User: The target is the SRA-YDG protein from Atheliaceae.

Target sequence: MAERFRRSFGEDPGLYPFLPDENQDSPFGNRGFDVGKTWPSRQAMCNDKVHSSTFAGISKAGNRLGANAVVLSGKYEDDVDEGDVVWYTGTGGRGTDDWGAASVPQTEDQTFDHPDNAALKTSCEKHYPIRLFRAIPATSGSGVQYRFDGMYGVTKASSEQGKSGFLICQFKFVRQMDQAPLPPLPQ

Starting minibinder: MSELAKFLKNEGLTEEEFDKKSQKEIAAMIKESGEIDFDPDDPHVDPEEVKRELKLAFPELKKLLAR

Structure prediction before any mutation:
Amino acid sequence: MAERFRRSFGEDPGLYPFLPDENQDSPFGNRGFDVGKTWPSRQAMCNDKVHSSTFAGISKAGNRLGANAVVLSGKYEDDVDEGDVVWYTGTGGRGTDDWGAASVPQTEDQTFDHPDNAALKTSCEKHYPIRLFRAIPATSGSGVQYRFDGMYGVTKASSEQGKSGFLICQFKFVRQMDQAPLPPLPQ
Amino acid sequence: MSELAKFLKNEGLTEEEFDKKSQKEIAAMIKESGEIDFDPDDPHVDPEEVKRELKLAFPELKKLLAR
Repeated sequence: MAERFRRSFGEDPGLYPFLPDENQDSPFGNRGFDVGKTWPSRQAMCNDKVHSSTFAGISKAGNRLGANAVVLSGKYEDDVDEGDVVWYTGTGGRGTDDWGAASVPQTEDQTFDHPDNAALKTSCEKHYPIRLFRAIPATSGSGVQYRFDGMYGVTKASSEQGKSGFLICQFKFVRQMDQAPLPPLPQ
Repeated sequence: MSELAKFLKNEGLTEEEFDKKSQKEIAAMIKESGEIDFDPDDPHVDPEEVKRELKLAFPELKKLLAR
């Protein structure tokens, strides 16, 4: 099926949600940071309010408000990273015994009942844009740092069969137009 | 108080007790508490980063509890 072009959510004010209450600054959008900026840790990202979780891949914008950011590790078997188009795998399916173990095959299906997956599905349905971050090698040491690679639209949310034979919650991200060029993808 | 220090306070963990916990035990505690927006069954999470970030919250917590 041919991929469909979507308008940039940042170019159409009607595509940004009114947040119900207190937001004097939108939790959506680039929050004043340029494409290519890096953070040395997840806590640094949280301190700058570009991601709400010190650990989760998916940042929830608030109670029932969808997702507003994701961190792409590059390590999960069902992720497909083509730069401007990303197929992102949701949370769950391996149980709680093996945390952060992207190399461990799934043992059960993912579901959209998981709050993180539900949040990304909401962003797909309501056309909320996300900040996409990629984990890249740290400039020193053996760890990672996180790079802002721009705003993406969530254009599809579906249940698909993953490489392990279990269902995944699969999300298609398409990079919004009229941004600084995408930095080089990590190796 | 950071989210991580608050979690450690509410769980009642000392740094010594934390150091004795396995990564699986820590993951279960985080999930059960609901205080950190984190599911250990997230393929995009680095367990070494999680433990490192939690460990760094103990100086903050210890300082606050000394009052």

All structures and binding changes here are computed predictions, unconfirmed by measurement. What do the binder mutations p.Gln23Asn and p.Pro43Arg do?

Model: They give a predicted gain and become the parent sequence. In a binder loop, Pro43 touches target Tyr76 and Thr91; the longer arginine reaches Lys75 and Arg94 and hydrogen-bonds to the Val104 and Pro105 backbone. Helical position 23 keeps touching target Trp99. The arginine's reach may help, though neither mutation is isolated.

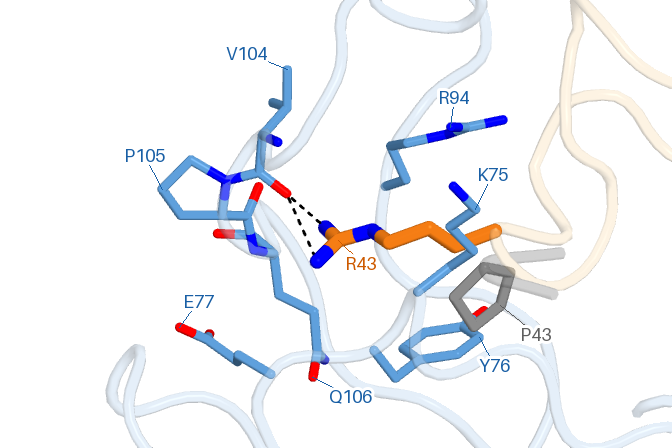
p.Pro43Arg near target Tyr76, Arg94 and Val104, with the old side chain gray, the new orange and target residues blue. The close-ups each come from a single predicted structure, whose polar contacts are dashed; the description keeps to bonds found in a majority of the models.

User: What about p.Ser2Thr, p.Asn23Ile and p.Asp42Gln?

Model: Predicted binding is weaker, with no reliable placement, so the parent stays. In the parent, Ser2 touches target Gln43, Asn23 touches Trp99, and loop residue Asp42 hydrogen-bonds to the target's Gly57 backbone. Glutamine may be too long for that bond.

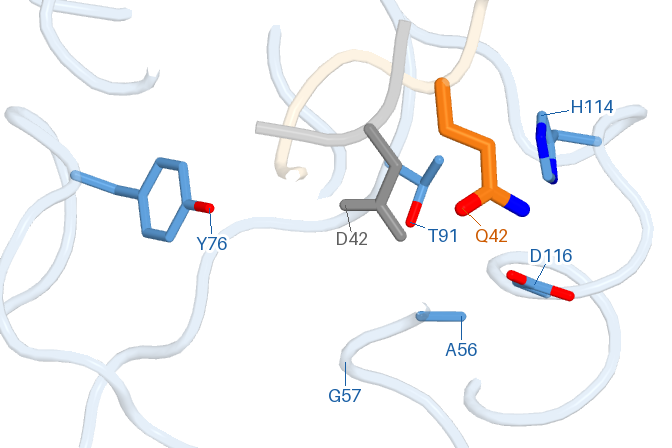
p.Asp42Gln near target Gly57 and Thr91.

User: And p.Ile36Glu with p.Asp46Glu?

Model: This is a predicted loss. Glu46 preserves the loop's salt bridge to target Lys75, but Glu36 gives up isoleucine's contact with target Phe55. A carboxylate is probably a poor partner for that hydrophobic ring.

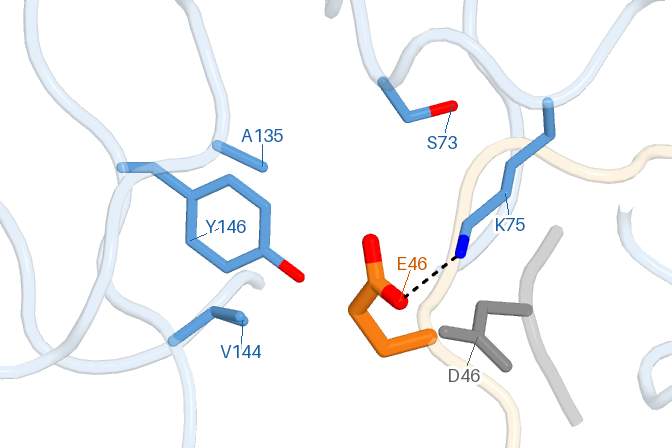
p.Asp46Glu near target Lys75 and Val144.

User: How does p.Glu49Asp fare?

Model: Predicted binding is stronger, making this the parent sequence. In the binder's fourth helix, Glu49 rests against target Val144, whereas aspartate forms a salt bridge with Lys75. The shorter side chain seems to position the same charge better.

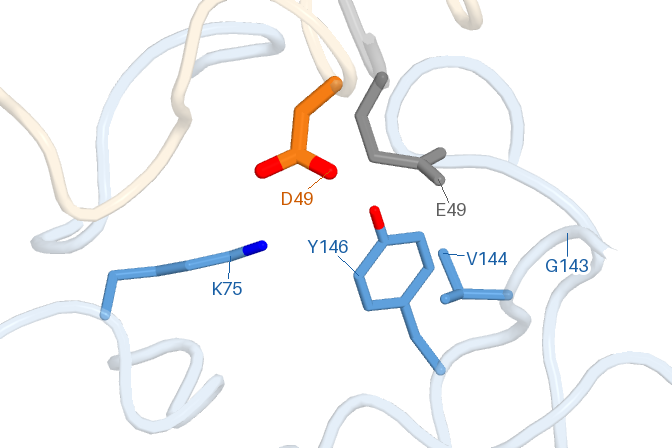
p.Glu49Asp near target Lys75 and Val144.

User: What happens with p.Lys24Gln, p.Ile36Glu, p.Arg43Ile and p.Asp46Gly?

Model: The variant shows a predicted loss, and the binder shifts. Ile43 meets target Phe55 and Trp99 but forfeits the salt bridge Arg43 now makes with Asp98. Gly46 cannot pair with target Lys75, Glu36 again leaves Phe55, and position 24 remains peripheral. Several of these changes could contribute.

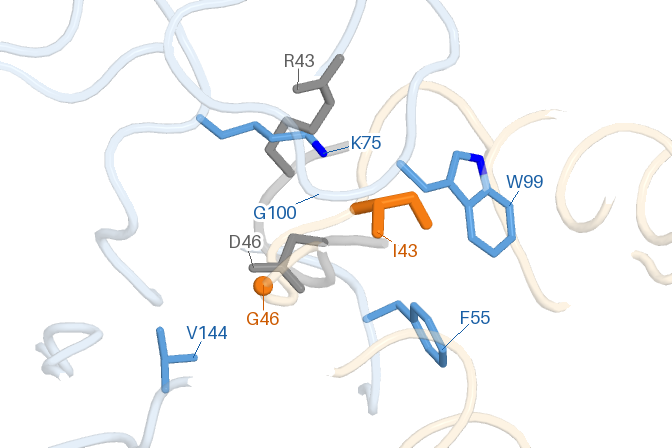
p.Arg43Ile and p.Asp46Gly near target Phe55, Lys75 and Trp99, with the old binder overlaid on the new pose.

User: And p.Lys24Arg, p.Asp39Gly, p.Val45Ile and p.Glu53Leu?

Model: Predicted binding is much weaker, and the binder's position is uncertain. The parent's Asp39 hydrogen-bonds to target His114, and its helical Glu53 to the backbone of target Arg42 and Gln43. Neither glycine nor leucine has a side chain able to do this, which may explain the result.

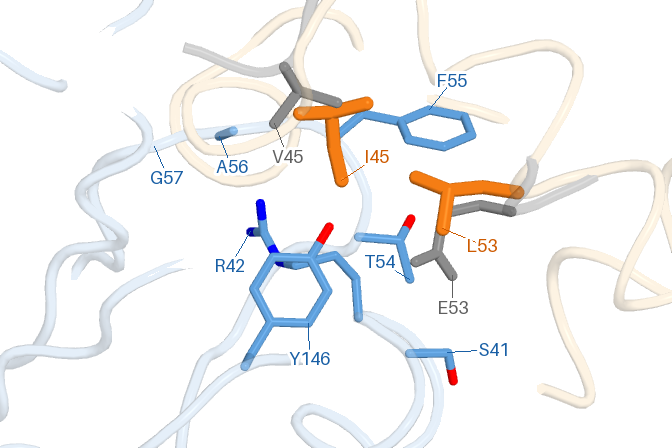
p.Glu53Leu and p.Val45Ile near target Arg42 and Phe55, overlaid on the parent's pose.

User: What of p.Ala27Leu, p.Val45Thr, p.Pro47Tyr and p.Glu53His?

Model: A large predicted loss follows, without a dependable binding mode. Ala27 and Pro47 lie against target Trp99, where bulkier residues may not fit. Thr45 would bring a hydroxyl beside target Phe55, and His53 removes the carboxylate that accepts backbone hydrogen bonds.

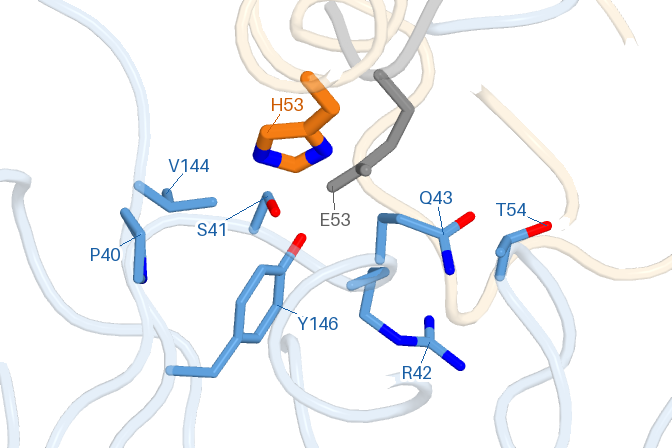
p.Glu53His near target Arg42 and Gln43.

User: What does p.Glu3Gln do alone?

Model: It makes predicted binding much weaker. In the first helix, Glu3 hydrogen-bonds to target Thr54, which glutamine only grazes. Binder His44 also loses contact with target Gly90 and Thr91. The lost bond may matter in this parent, but new ones form elsewhere, and the contacts do not fully explain the drop.

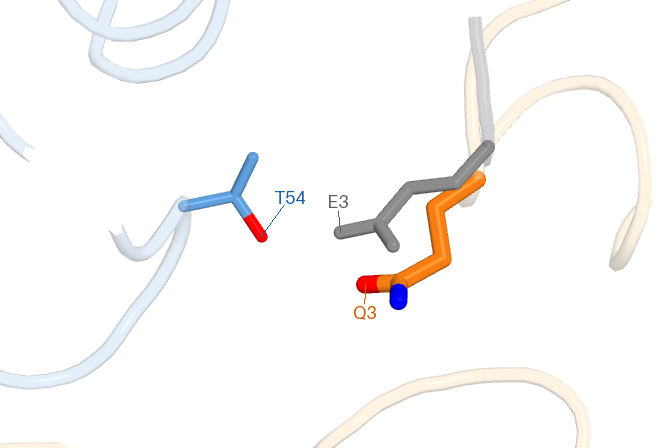
p.Glu3Gln beside target Thr54.

User: How about p.Asn23Arg, p.Phe38Ala and p.Asp41Pro?

Model: The predicted loss is large, and docking is unresolved. In the parent's loop, Phe38 contacts target Phe55 and Trp99, while Asp41 hydrogen-bonds to the target backbone from Gly93 to Gly95. Alanine removes the ring and proline the carboxylate, so both are plausible causes.

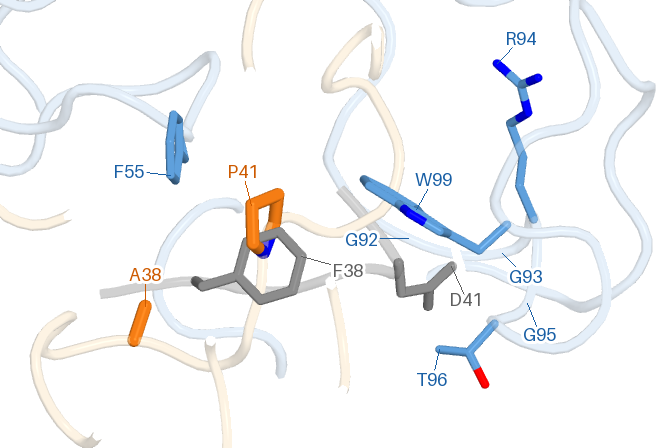
p.Asp41Pro and p.Phe38Ala near target Phe55, Arg94 and Trp99, overlaid on the parent's pose.

User: And p.Leu4Glu, p.Asp46Lys and p.Glu53Ala?

Model: Predicted binding is far weaker, with no trustworthy complex. Glu4 replaces a hydrophobic partner of target Phe55, Lys46 would face the like-charged target Lys75, and Ala53 cannot make glutamate's hydrogen bonds. Any of these could hurt.

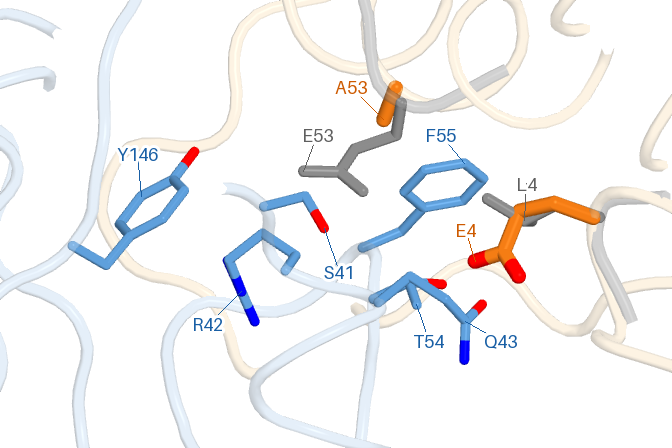
p.Glu53Ala and p.Leu4Glu near target Arg42 and Phe55, overlaid on the parent's pose.

User: What comes of p.Asn23His, p.Asp39Glu and p.Asp42Ala?

Model: They bring a large predicted loss and no settled orientation. Ala42 relieves the like-charge pairing with target Asp116 but has no side-chain acceptor for Gly57. Glu39 may also overshoot aspartate's partner, target His114.

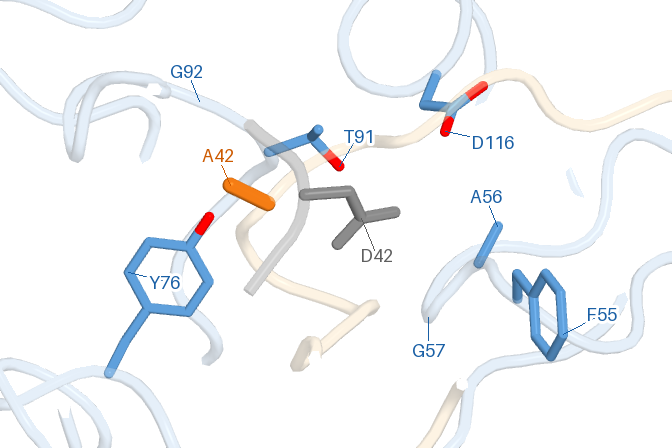
p.Asp42Ala near target Gly57 and Asp116, overlaid on the parent's pose.

User: What about p.Leu4Pro, p.Lys24His, p.Ile36Leu and p.Arg52Gln?

Model: Predicted binding weakens. Leu36 keeps the contact with target Phe55, but Pro4 trades it for Gln43 and Thr54, and Gln52 loses touch with target Val144. Binder Glu3 also loses its hydrogen bond, perhaps because proline disturbs the first helix.

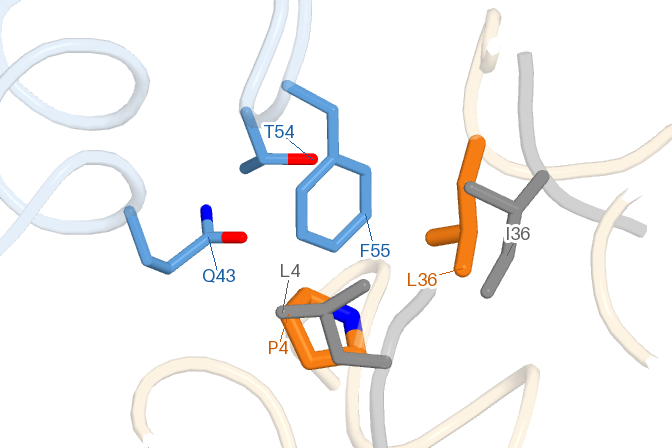
p.Leu4Pro and p.Ile36Leu near target Thr54 and Phe55.

User: And p.Phe38Trp with p.Asp42Asn?

Model: The pair gives a predicted loss. Trp38 still touches target Phe55 but leaves Trp99, and Asn42 misses the Gly57 hydrogen bond. Binder Asp39 also lets go of target His114, suggesting that this loop needs a precise fit.

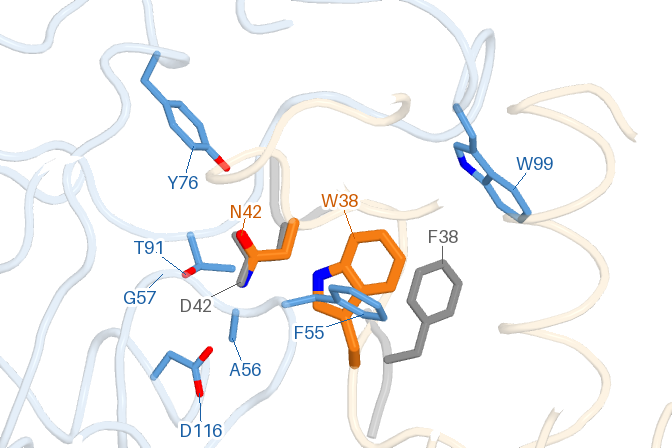
p.Asp42Asn and p.Phe38Trp near target Phe55, Gly57 and Trp99.

User: How do p.Asn23Leu, p.Ala27Gly, p.Ile30Leu and p.Asp46Ala fare?

Model: Predicted binding is stronger, and all join the parent sequence. In the third helix, Leu30 makes firmer contact with target Phe55, Leu23 stays against Gly100, and Gly27 loosens its touch on Trp99. The salt bridges from binder positions 46 and 49 to Lys75 disappear, as does Glu3's hydrogen bond. Better hydrophobic packing may compensate, though no mutation is isolated.

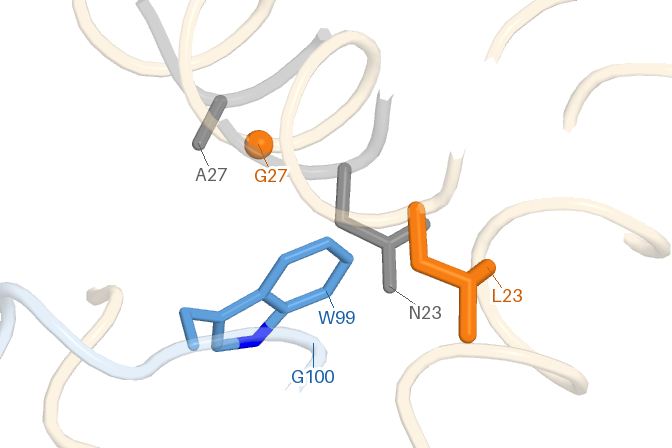
p.Asn23Leu and p.Ala27Gly near target Trp99 and Gly100.

User: What about p.Glu3Gln, p.Phe18Leu and p.Val45Ile?

Model: A predicted gain makes this the parent sequence. Loop residue Val45 only brushes target Phe55, while the larger isoleucine sits against it, possibly filling a gap. Positions 3 and 18 make no lasting target contact before or after. Glu3 has no hydrogen bond left to lose, which may explain why glutamine is now tolerated.

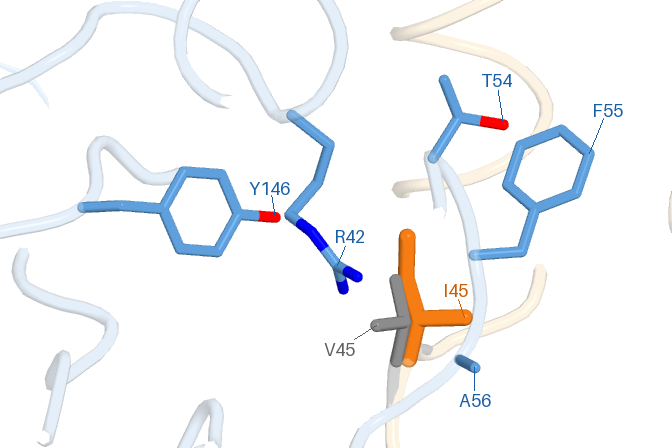
p.Val45Ile near target Phe55 and Ala56.

User: And p.Phe38Ser with p.Glu53Leu?

Model: Predicted binding is much weaker, with no clear placement. Serine removes the ring contacting target Phe55 and Trp99, and leucine cannot hydrogen-bond to the Arg42 and Gln43 backbone. Either could be responsible.

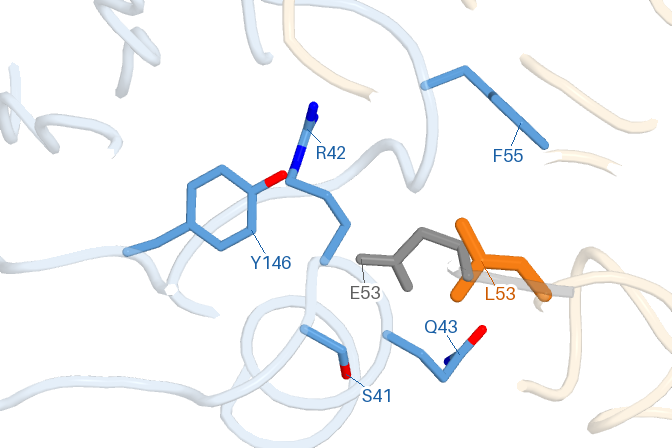
p.Glu53Leu near target Arg42, Gln43 and Phe55.

User: Which design is best overall?

Model: The parent sequence formed by adding p.Glu3Gln, p.Phe18Leu and p.Val45Ile, with a confidently modelled interface and far stronger predicted binding than the start: MSQLAKFLKNEGLTEEELDKKSLKEIGAMLKESGEIDFDPDDRHIAPEDVKRELKLAFPELKKLLAR

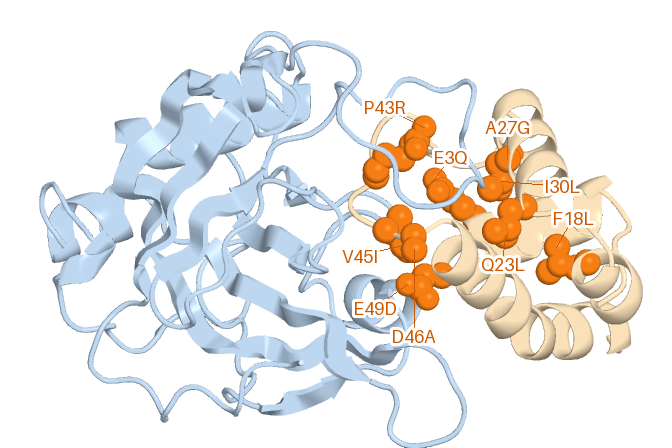
The final complex, with the target pale blue, the binder pale orange and side chains differing from the start as orange spheres.

User: What does this target want from a binder?

Model: The predictions favor hydrophobic cover for target Phe55 and Trp99. Binder Phe38 and Val50 touch both, Leu4, Ile36 and Ile45 meet Phe55, and Pro40 and Pro47 meet Trp99.

They also favor precisely placed polar side chains: binder Asp39 for target His114, Asp41 for the Gly93 to Gly95 backbone, Asp42 for Gly57, Arg43 for Asp98, His44 for Tyr88, and Glu53 for the Arg42 and Gln43 backbone. Salt bridges to target Lys75 appear dispensable.

They disfavor charge at binder positions 4 and 36 and replacement of Phe38, Asp42 or Glu53. Every such variant shows a predicted loss, although each carries other mutations too.